The target was a STAS/SEC14 domain-containing protein from Flavobacteriaceae.

Target sequence: MIESAIKLDFGKITIIDNILIAELDEGILFDVEDNRKLLNLGNKIFKGMPYGYISNRVHSYAVNPMIYLDSSSTMNLKAIAVVSRNTVCQKNTLLEKQFYKEEDSFEVFDTLESAINWIRIKI

Starting binder: NLELLSEVITDHKREAAKTAQAHKEAVEAGGSSPEAIARVEKNRQETRAYRQNAKQAQGLYEIMKRMAQ

Co-folded model of the target and the binder:
Amino acid sequence: MIESAIKLDFGKITIIDNILIAELDEGILFDVEDNRKLLNLGNKIFKGMPYGYISNRVHSYAVNPMIYLDSSSTMNLKAIAVVSRNTVCQKNTLLEKQFYKEEDSFEVFDTLESAINWIRIKI
Amino acid sequence: NLELLSEVITDHKREAAKTAQAHKEAVEAGGSSPEAIARVEKNRQETRAYRQNAKQAQGLYEIMKRMAQ
Repeated sequence: MIESAIKLDFGKITIIDNILIAELDEGILFDVEDNRKLLNLGNKIFKGMPYGYISNRVHSYAVNPMIYLDSSSTMNLKAIAVVSRNTVCQKNTLLEKQFYKEEDSFEVFDTLESAINWIRIKI
Repeated sequence: NLELLSEVITDHKREAAKTAQAHKEAVEAGGSSPEAIARVEKNRQETRAYRQNAKQAQGLYEIMKRMAQ
């Protein structure tokens, strides 16, 4: 898999192997339509092959937890990792996790490297 | 999970208050450097995000509370 960077109107995406890493902009209100754009990208880029998603939360933004219902319906998305050292974000991510169909495939990490390693094991 | 929702609400309201105060202080300190302008905008955007997360969690809390009665 070739590493690439893609700029979106709400953030940027990096591809490493079968992993889509998103860094979303400060202060955005990330909602259902935004997440559908990411899910469509993952399907297009990976051509239906299994992939993992990393939300690298370097900025503060809001996430509608209902987005994970659509993520749960995306067959080739196999794992979600959230990277943050911010304890408020980490606790909110536990709420987000409640909306994902497979709890063992949604985890929170302090570092991007640990999230990448975990996803490589899951997919 | 009412306890997790309560904690999320409390945490985000506290952080929103902190960043709102930091925003006010940054505006009052002034400055036209790119760094000063960015700090003002960052505080505003962080406050917006914390408030939205708290609002979403509060809504879910109220729904779950009614269902538990």

Every structure here was computed, and every binding outcome was inferred from those models rather than measured.

The first mutant carried V8A, in helix 1 of the binder, where valine rested against the target's K91 and N92. The mutation was predicted to be strongly deleterious, and the starting design remained the current lead. The mutant could not be placed on the target with confidence. Alanine probably left too little nonpolar bulk to fill the space between the binder and this target helix.

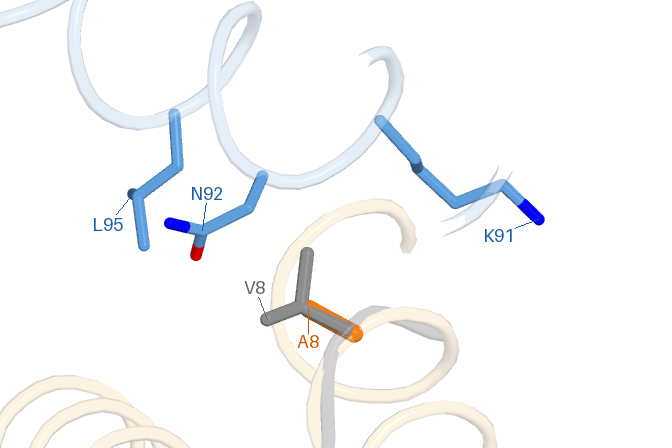
V8A overlaid on the current lead's pose, with the old side chain in gray, the new one in orange and target residues K91, N92 and L95 in blue. These views use one predicted model apiece and draw its polar contacts as dashes; only those that persist from model to model count as bonds in the text.

V8H replaced the same valine, beside target K91 and N92, with an imidazole ring. It was predicted to weaken binding and was dropped. Again no reliable binding mode emerged. Added size alone seemed insufficient, and a flat, polar ring may have been a poor substitute for an aliphatic side chain.

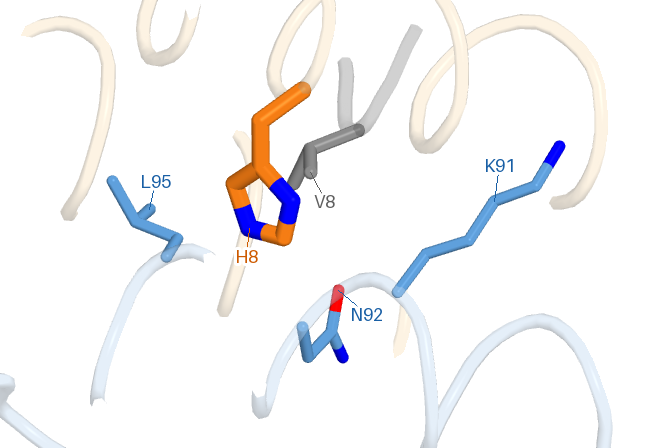
V8H with target residues K91, N92 and L95.

E46K reversed a charge in binder helix 2, where the glutamate lay against the target's S60 and close to the similarly charged E26. This mutation was predicted to stabilize the complex, and the mutant became the current lead. K46 contacted both target residues, forming a salt bridge with E26 and a hydrogen bond to S60. Elsewhere, binder L4 reached target K91, binder A49 met target G27, and binder Y50 hydrogen-bonded to target S60. Turning a repulsion into an attraction was the likeliest source of the gain.

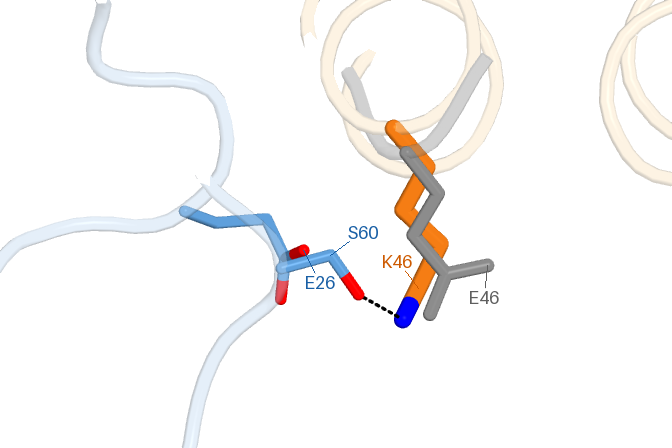
E46K with target residues E26 and S60.

On the E46K background, H12T shortened a helix 1 residue that touched the target's V88 and N92. The change was predicted to be neutral and was not kept. T12 hydrogen-bonded to N92, while binder Y50 and N53 picked up contacts with V88 and N92, respectively. However, binder L4 lost target K91 and L95, and binder V8 lost N92. These gains and losses may have roughly cancelled.

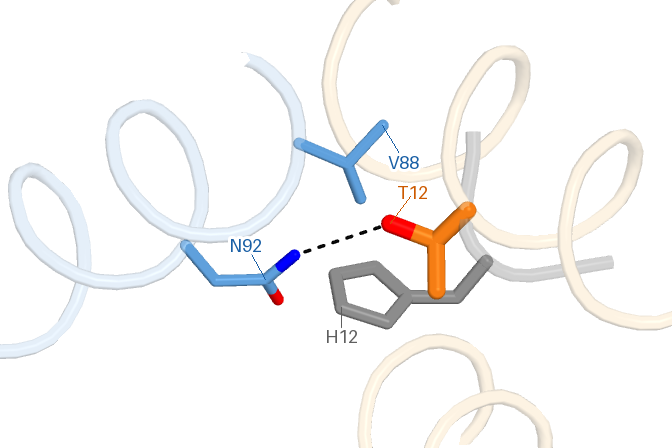
H12T beside target residues V88 and N92.

D11M put methionine in place of a helix 1 aspartate that leaned on target V88 and formed a salt bridge with target K91. It was predicted to be severely damaging, so D11 stayed. The modelled complex was too uncertain for new contacts to be read. Methionine cannot pair with a lysine's charge, which suggested that the salt bridge mattered more than any nonpolar surface gained.

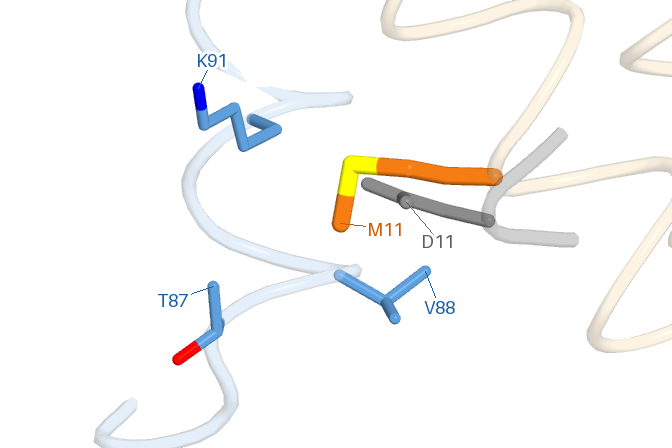
D11M with target residues T87, V88 and K91.

R48Y altered a helix 2 arginine that hydrogen-bonded to the backbone of target G27 and lay along target L29. The mutation was predicted to destabilize the complex and was set aside. Y48 only grazed G27, and the contacts of binder A49, Y50 and Q52 with target G27, S60 and L29, respectively, disappeared. The stiffer tyrosine apparently could not reproduce arginine's long reach to the loop backbone, which may also have steadied the neighboring contacts.

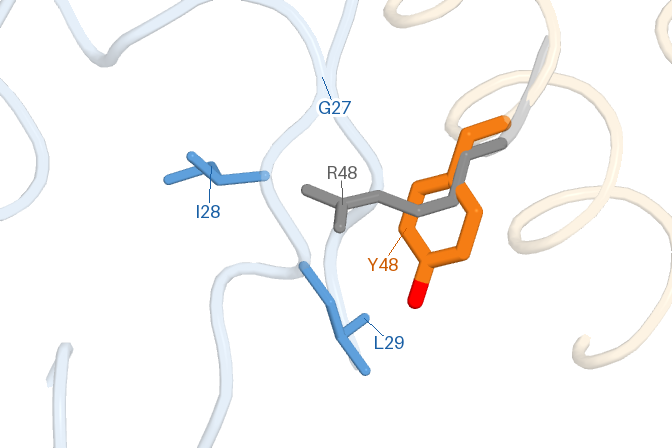
R48Y next to target residues G27, I28 and L29.

E7W introduced tryptophan in helix 1, where glutamate made a salt bridge with the target's K91. It was predicted to weaken binding greatly, and the current lead was unchanged. No dependable placement was found for the mutant. Together with D11M, this suggested that K91 needed both of its acidic partners, although the bulk of the indole ring could also have contributed.

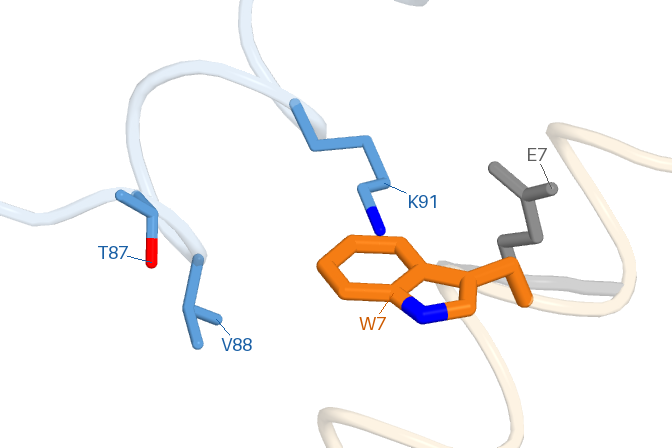
E7W superimposed on the current lead's pose, with target residues T87, V88 and K91.

N53Q lengthened a helix 2 amide that hydrogen-bonded to the backbone of target Y61 and V63 and sat against A62. It was predicted to be tolerated, with no clear gain, and N53 was retained. Q53 kept the A62 contact and the bond to V63 but not the bond to Y61, and binder L60 lost touch with target L95. The longer amide seemed able to do enough of the same job.

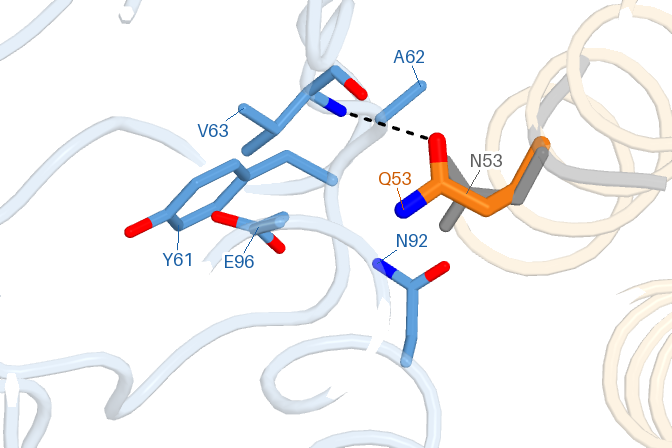
N53Q among target residues Y61, A62, V63, N92 and E96.

Q21R added a positive charge at a helix 1 position that had no consistent contact with the target. The predicted effect was neutral, and the mutation was not carried forward. Arginine found no steady partner either, presumably because the position lay outside the interface.

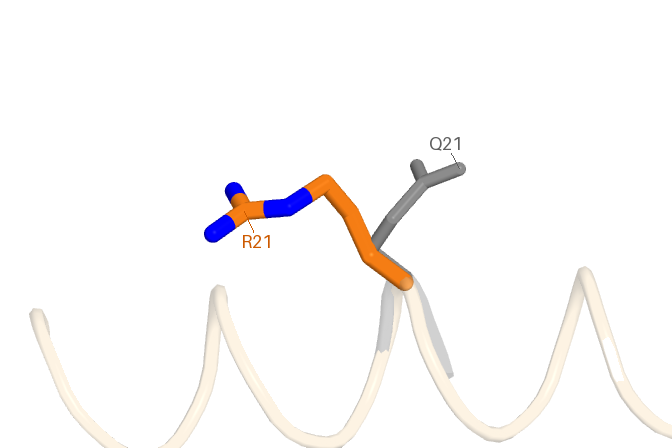
Q21R, with no target residue near enough to be drawn.

Q45L swapped a helix 2 glutamine, which rested on target E26, for leucine. This was predicted to be beneficial, making Q45L/E46K the current lead. L45 lay against both E26 and G27, although binder A49 lost its contact with G27 and binder N53 lost its hydrogen bond to the backbone of target V63. Leucine probably covered this target loop at a lower cost in shed water than glutamine, and its preference for helices may have helped.

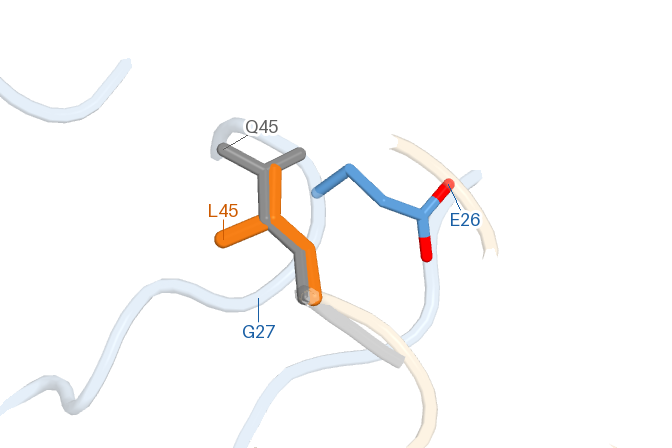
Q45L with target residues E26 and G27.

L5Q placed a polar amide in helix 1, where leucine nestled against the target's L95. It was predicted to be deleterious and was discarded. Q5 made only glancing contact with target L95 and Q98. The likely cost was the hydrophobic pairing between the leucines, which a polar side chain of similar size did not replace.

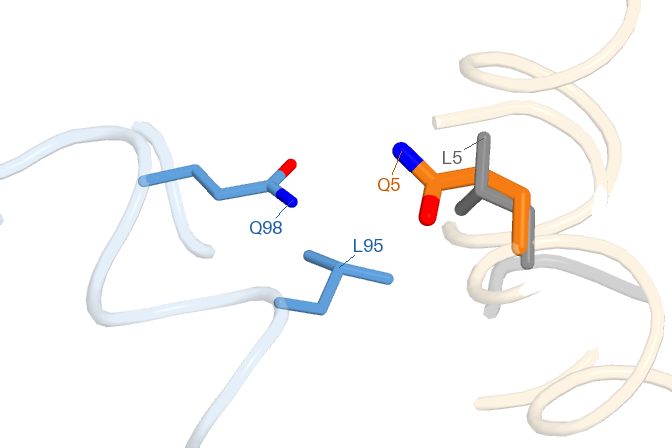
L5Q near target residues L95 and Q98.

V8L put a longer aliphatic side chain at the helix 1 position where valine touched target K91 and N92. It was predicted to strengthen binding, and V8L/Q45L/E46K became the current lead. L8 preserved both contacts and also reached target L95. Read alongside the alanine and histidine mutants, this pointed to a site that rewarded extra bulk when it was nonpolar and suitably shaped.

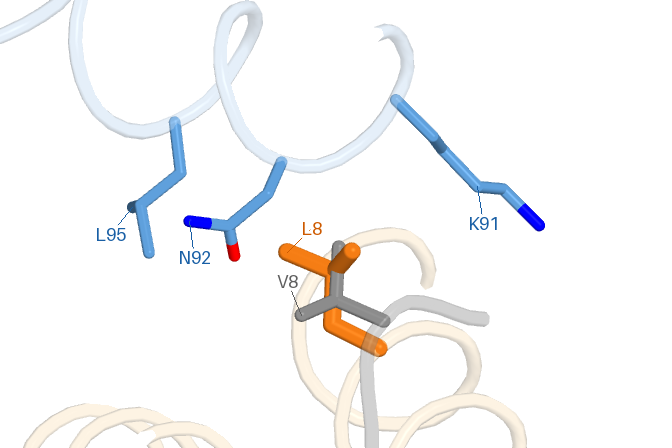
V8L with target residues K91, N92 and L95.

L5S exchanged the helix 1 leucine that contacted target L95 for serine. The mutation was predicted to destabilize the complex severely, so L5 was kept. The mutant had no trustworthy modelled position on the target. Serine gave up size as well as hydrophobicity, which may explain a heavier penalty than glutamine's, though the two were tested on different backgrounds.

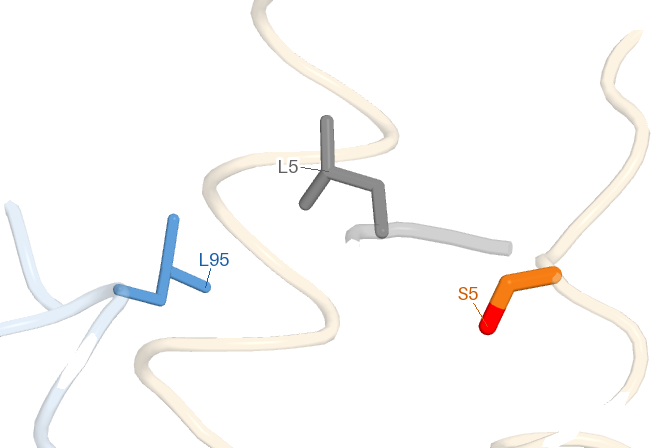
L5S overlaid on the current lead's pose, with target residue L95.

Q56I replaced a helix 2 glutamine that hydrogen-bonded to the backbone of target V63. It was predicted to be advantageous and was added to the current lead. I56 gave up that bond and settled against target P65. Binder N53 regained its own bond to the V63 backbone, binder A49 met target S60, and binder Y50 hydrogen-bonded to target N86. Isoleucine plausibly suited the nonpolar proline ring, while N53 kept the nearby backbone satisfied.

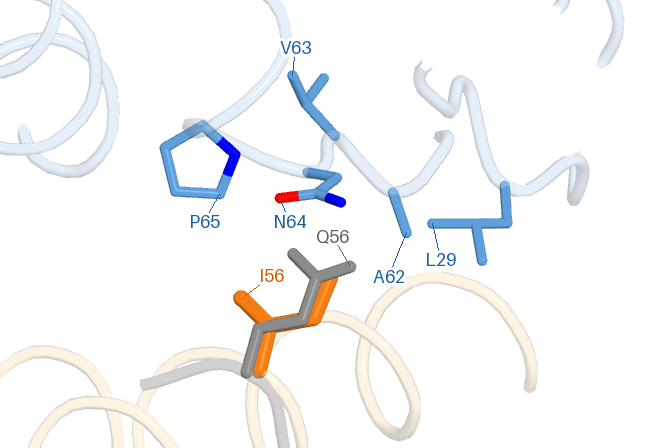
Q56I with target residues L29, A62, V63, N64 and P65.

M64Y brought an aromatic ring to a site late in helix 2, where methionine had no lasting target contact. It was predicted to be neutral and was not adopted. Y64 merely brushed target F99, and binder E7 lost its close packing against target K91, though not the salt bridge. The position was probably too peripheral for the ring to bury much surface.

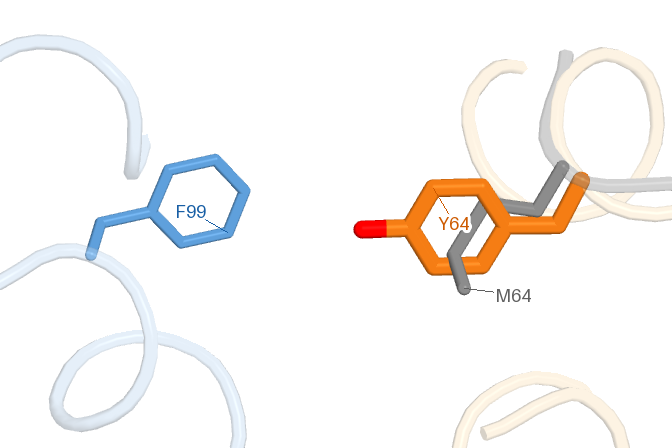
M64Y beside target residue F99.

N1M changed the binder's first residue, a loop asparagine in faint contact with target Q98. The mutation was predicted to be tolerated without clear benefit, and the current lead stood. M1 lay against target L95 and Q98, so the added contacts did not account for the unchanged outcome. A mobile chain end may have gained little from them.

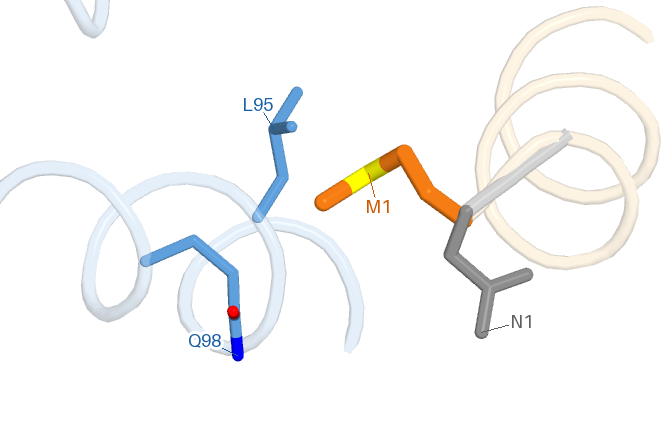
N1M with target residues L95 and Q98.

Q52D put a shorter, acidic side chain in helix 2, where glutamine rested on target L29 and A62. This was predicted to be neutral, and Q52 stayed. D52 only skimmed those residues, and binder Y50 lost its hydrogen bond to target N86. Neither that packing nor that bond appeared to contribute much.

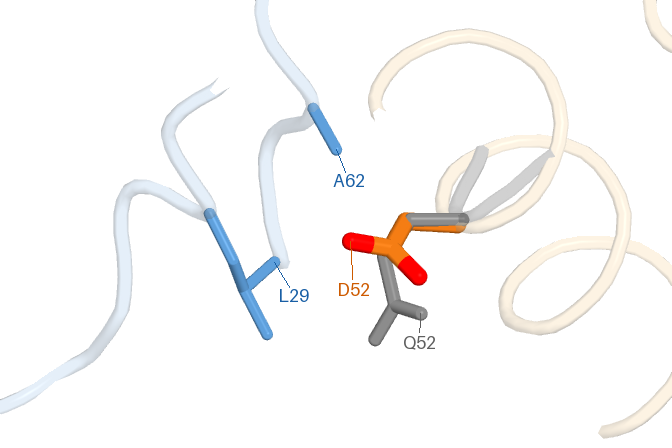
Q52D near target residues L29 and A62.

The best design overall was V8L/Q45L/E46K/Q56I. Its interface was modelled with confidence, and the combined mutations were predicted to be strongly beneficial relative to the start.

Final binder: NLELLSELITDHKREAAKTAQAHKEAVEAGGSSPEAIARVEKNRLKTRAYRQNAKIAQGLYEIMKRMAQ

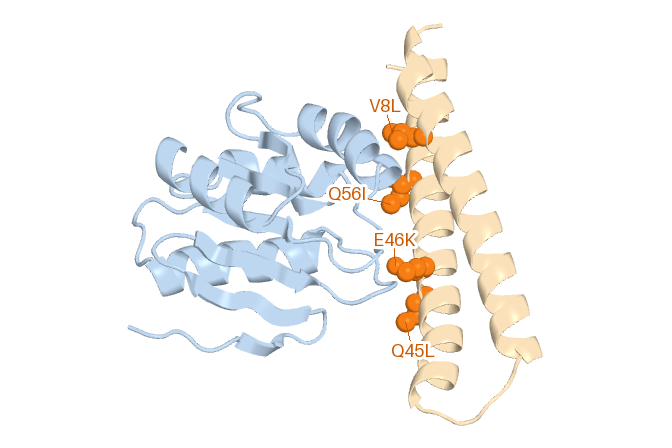
The whole final complex, with the target in pale blue, the binder in pale orange and the side chains that differ from the start as orange spheres.

On binder helix 1, the predictions favored aliphatic side chains against the target surface around L95, together with acidic partners for target K91. That meant leucine at binder positions 5 and 8, next to the untested L4, and retention of both E7 and D11. On helix 2, they favored leucine at 45 over target E26 and G27, lysine at 46 to pair with E26, arginine at 48 to reach the G27 backbone, and isoleucine at 56 against target P65. Either amide at binder position 53 served to hydrogen-bond to the target backbone.

The predictions argued against small or polar residues at binder positions 5 and 8, large nonpolar replacements for the acids at 7 and 11, a negative charge at 46, and tyrosine at 48. The mutations tried at binder positions 1, 12, 21, 52 and 64 made little difference to predicted binding.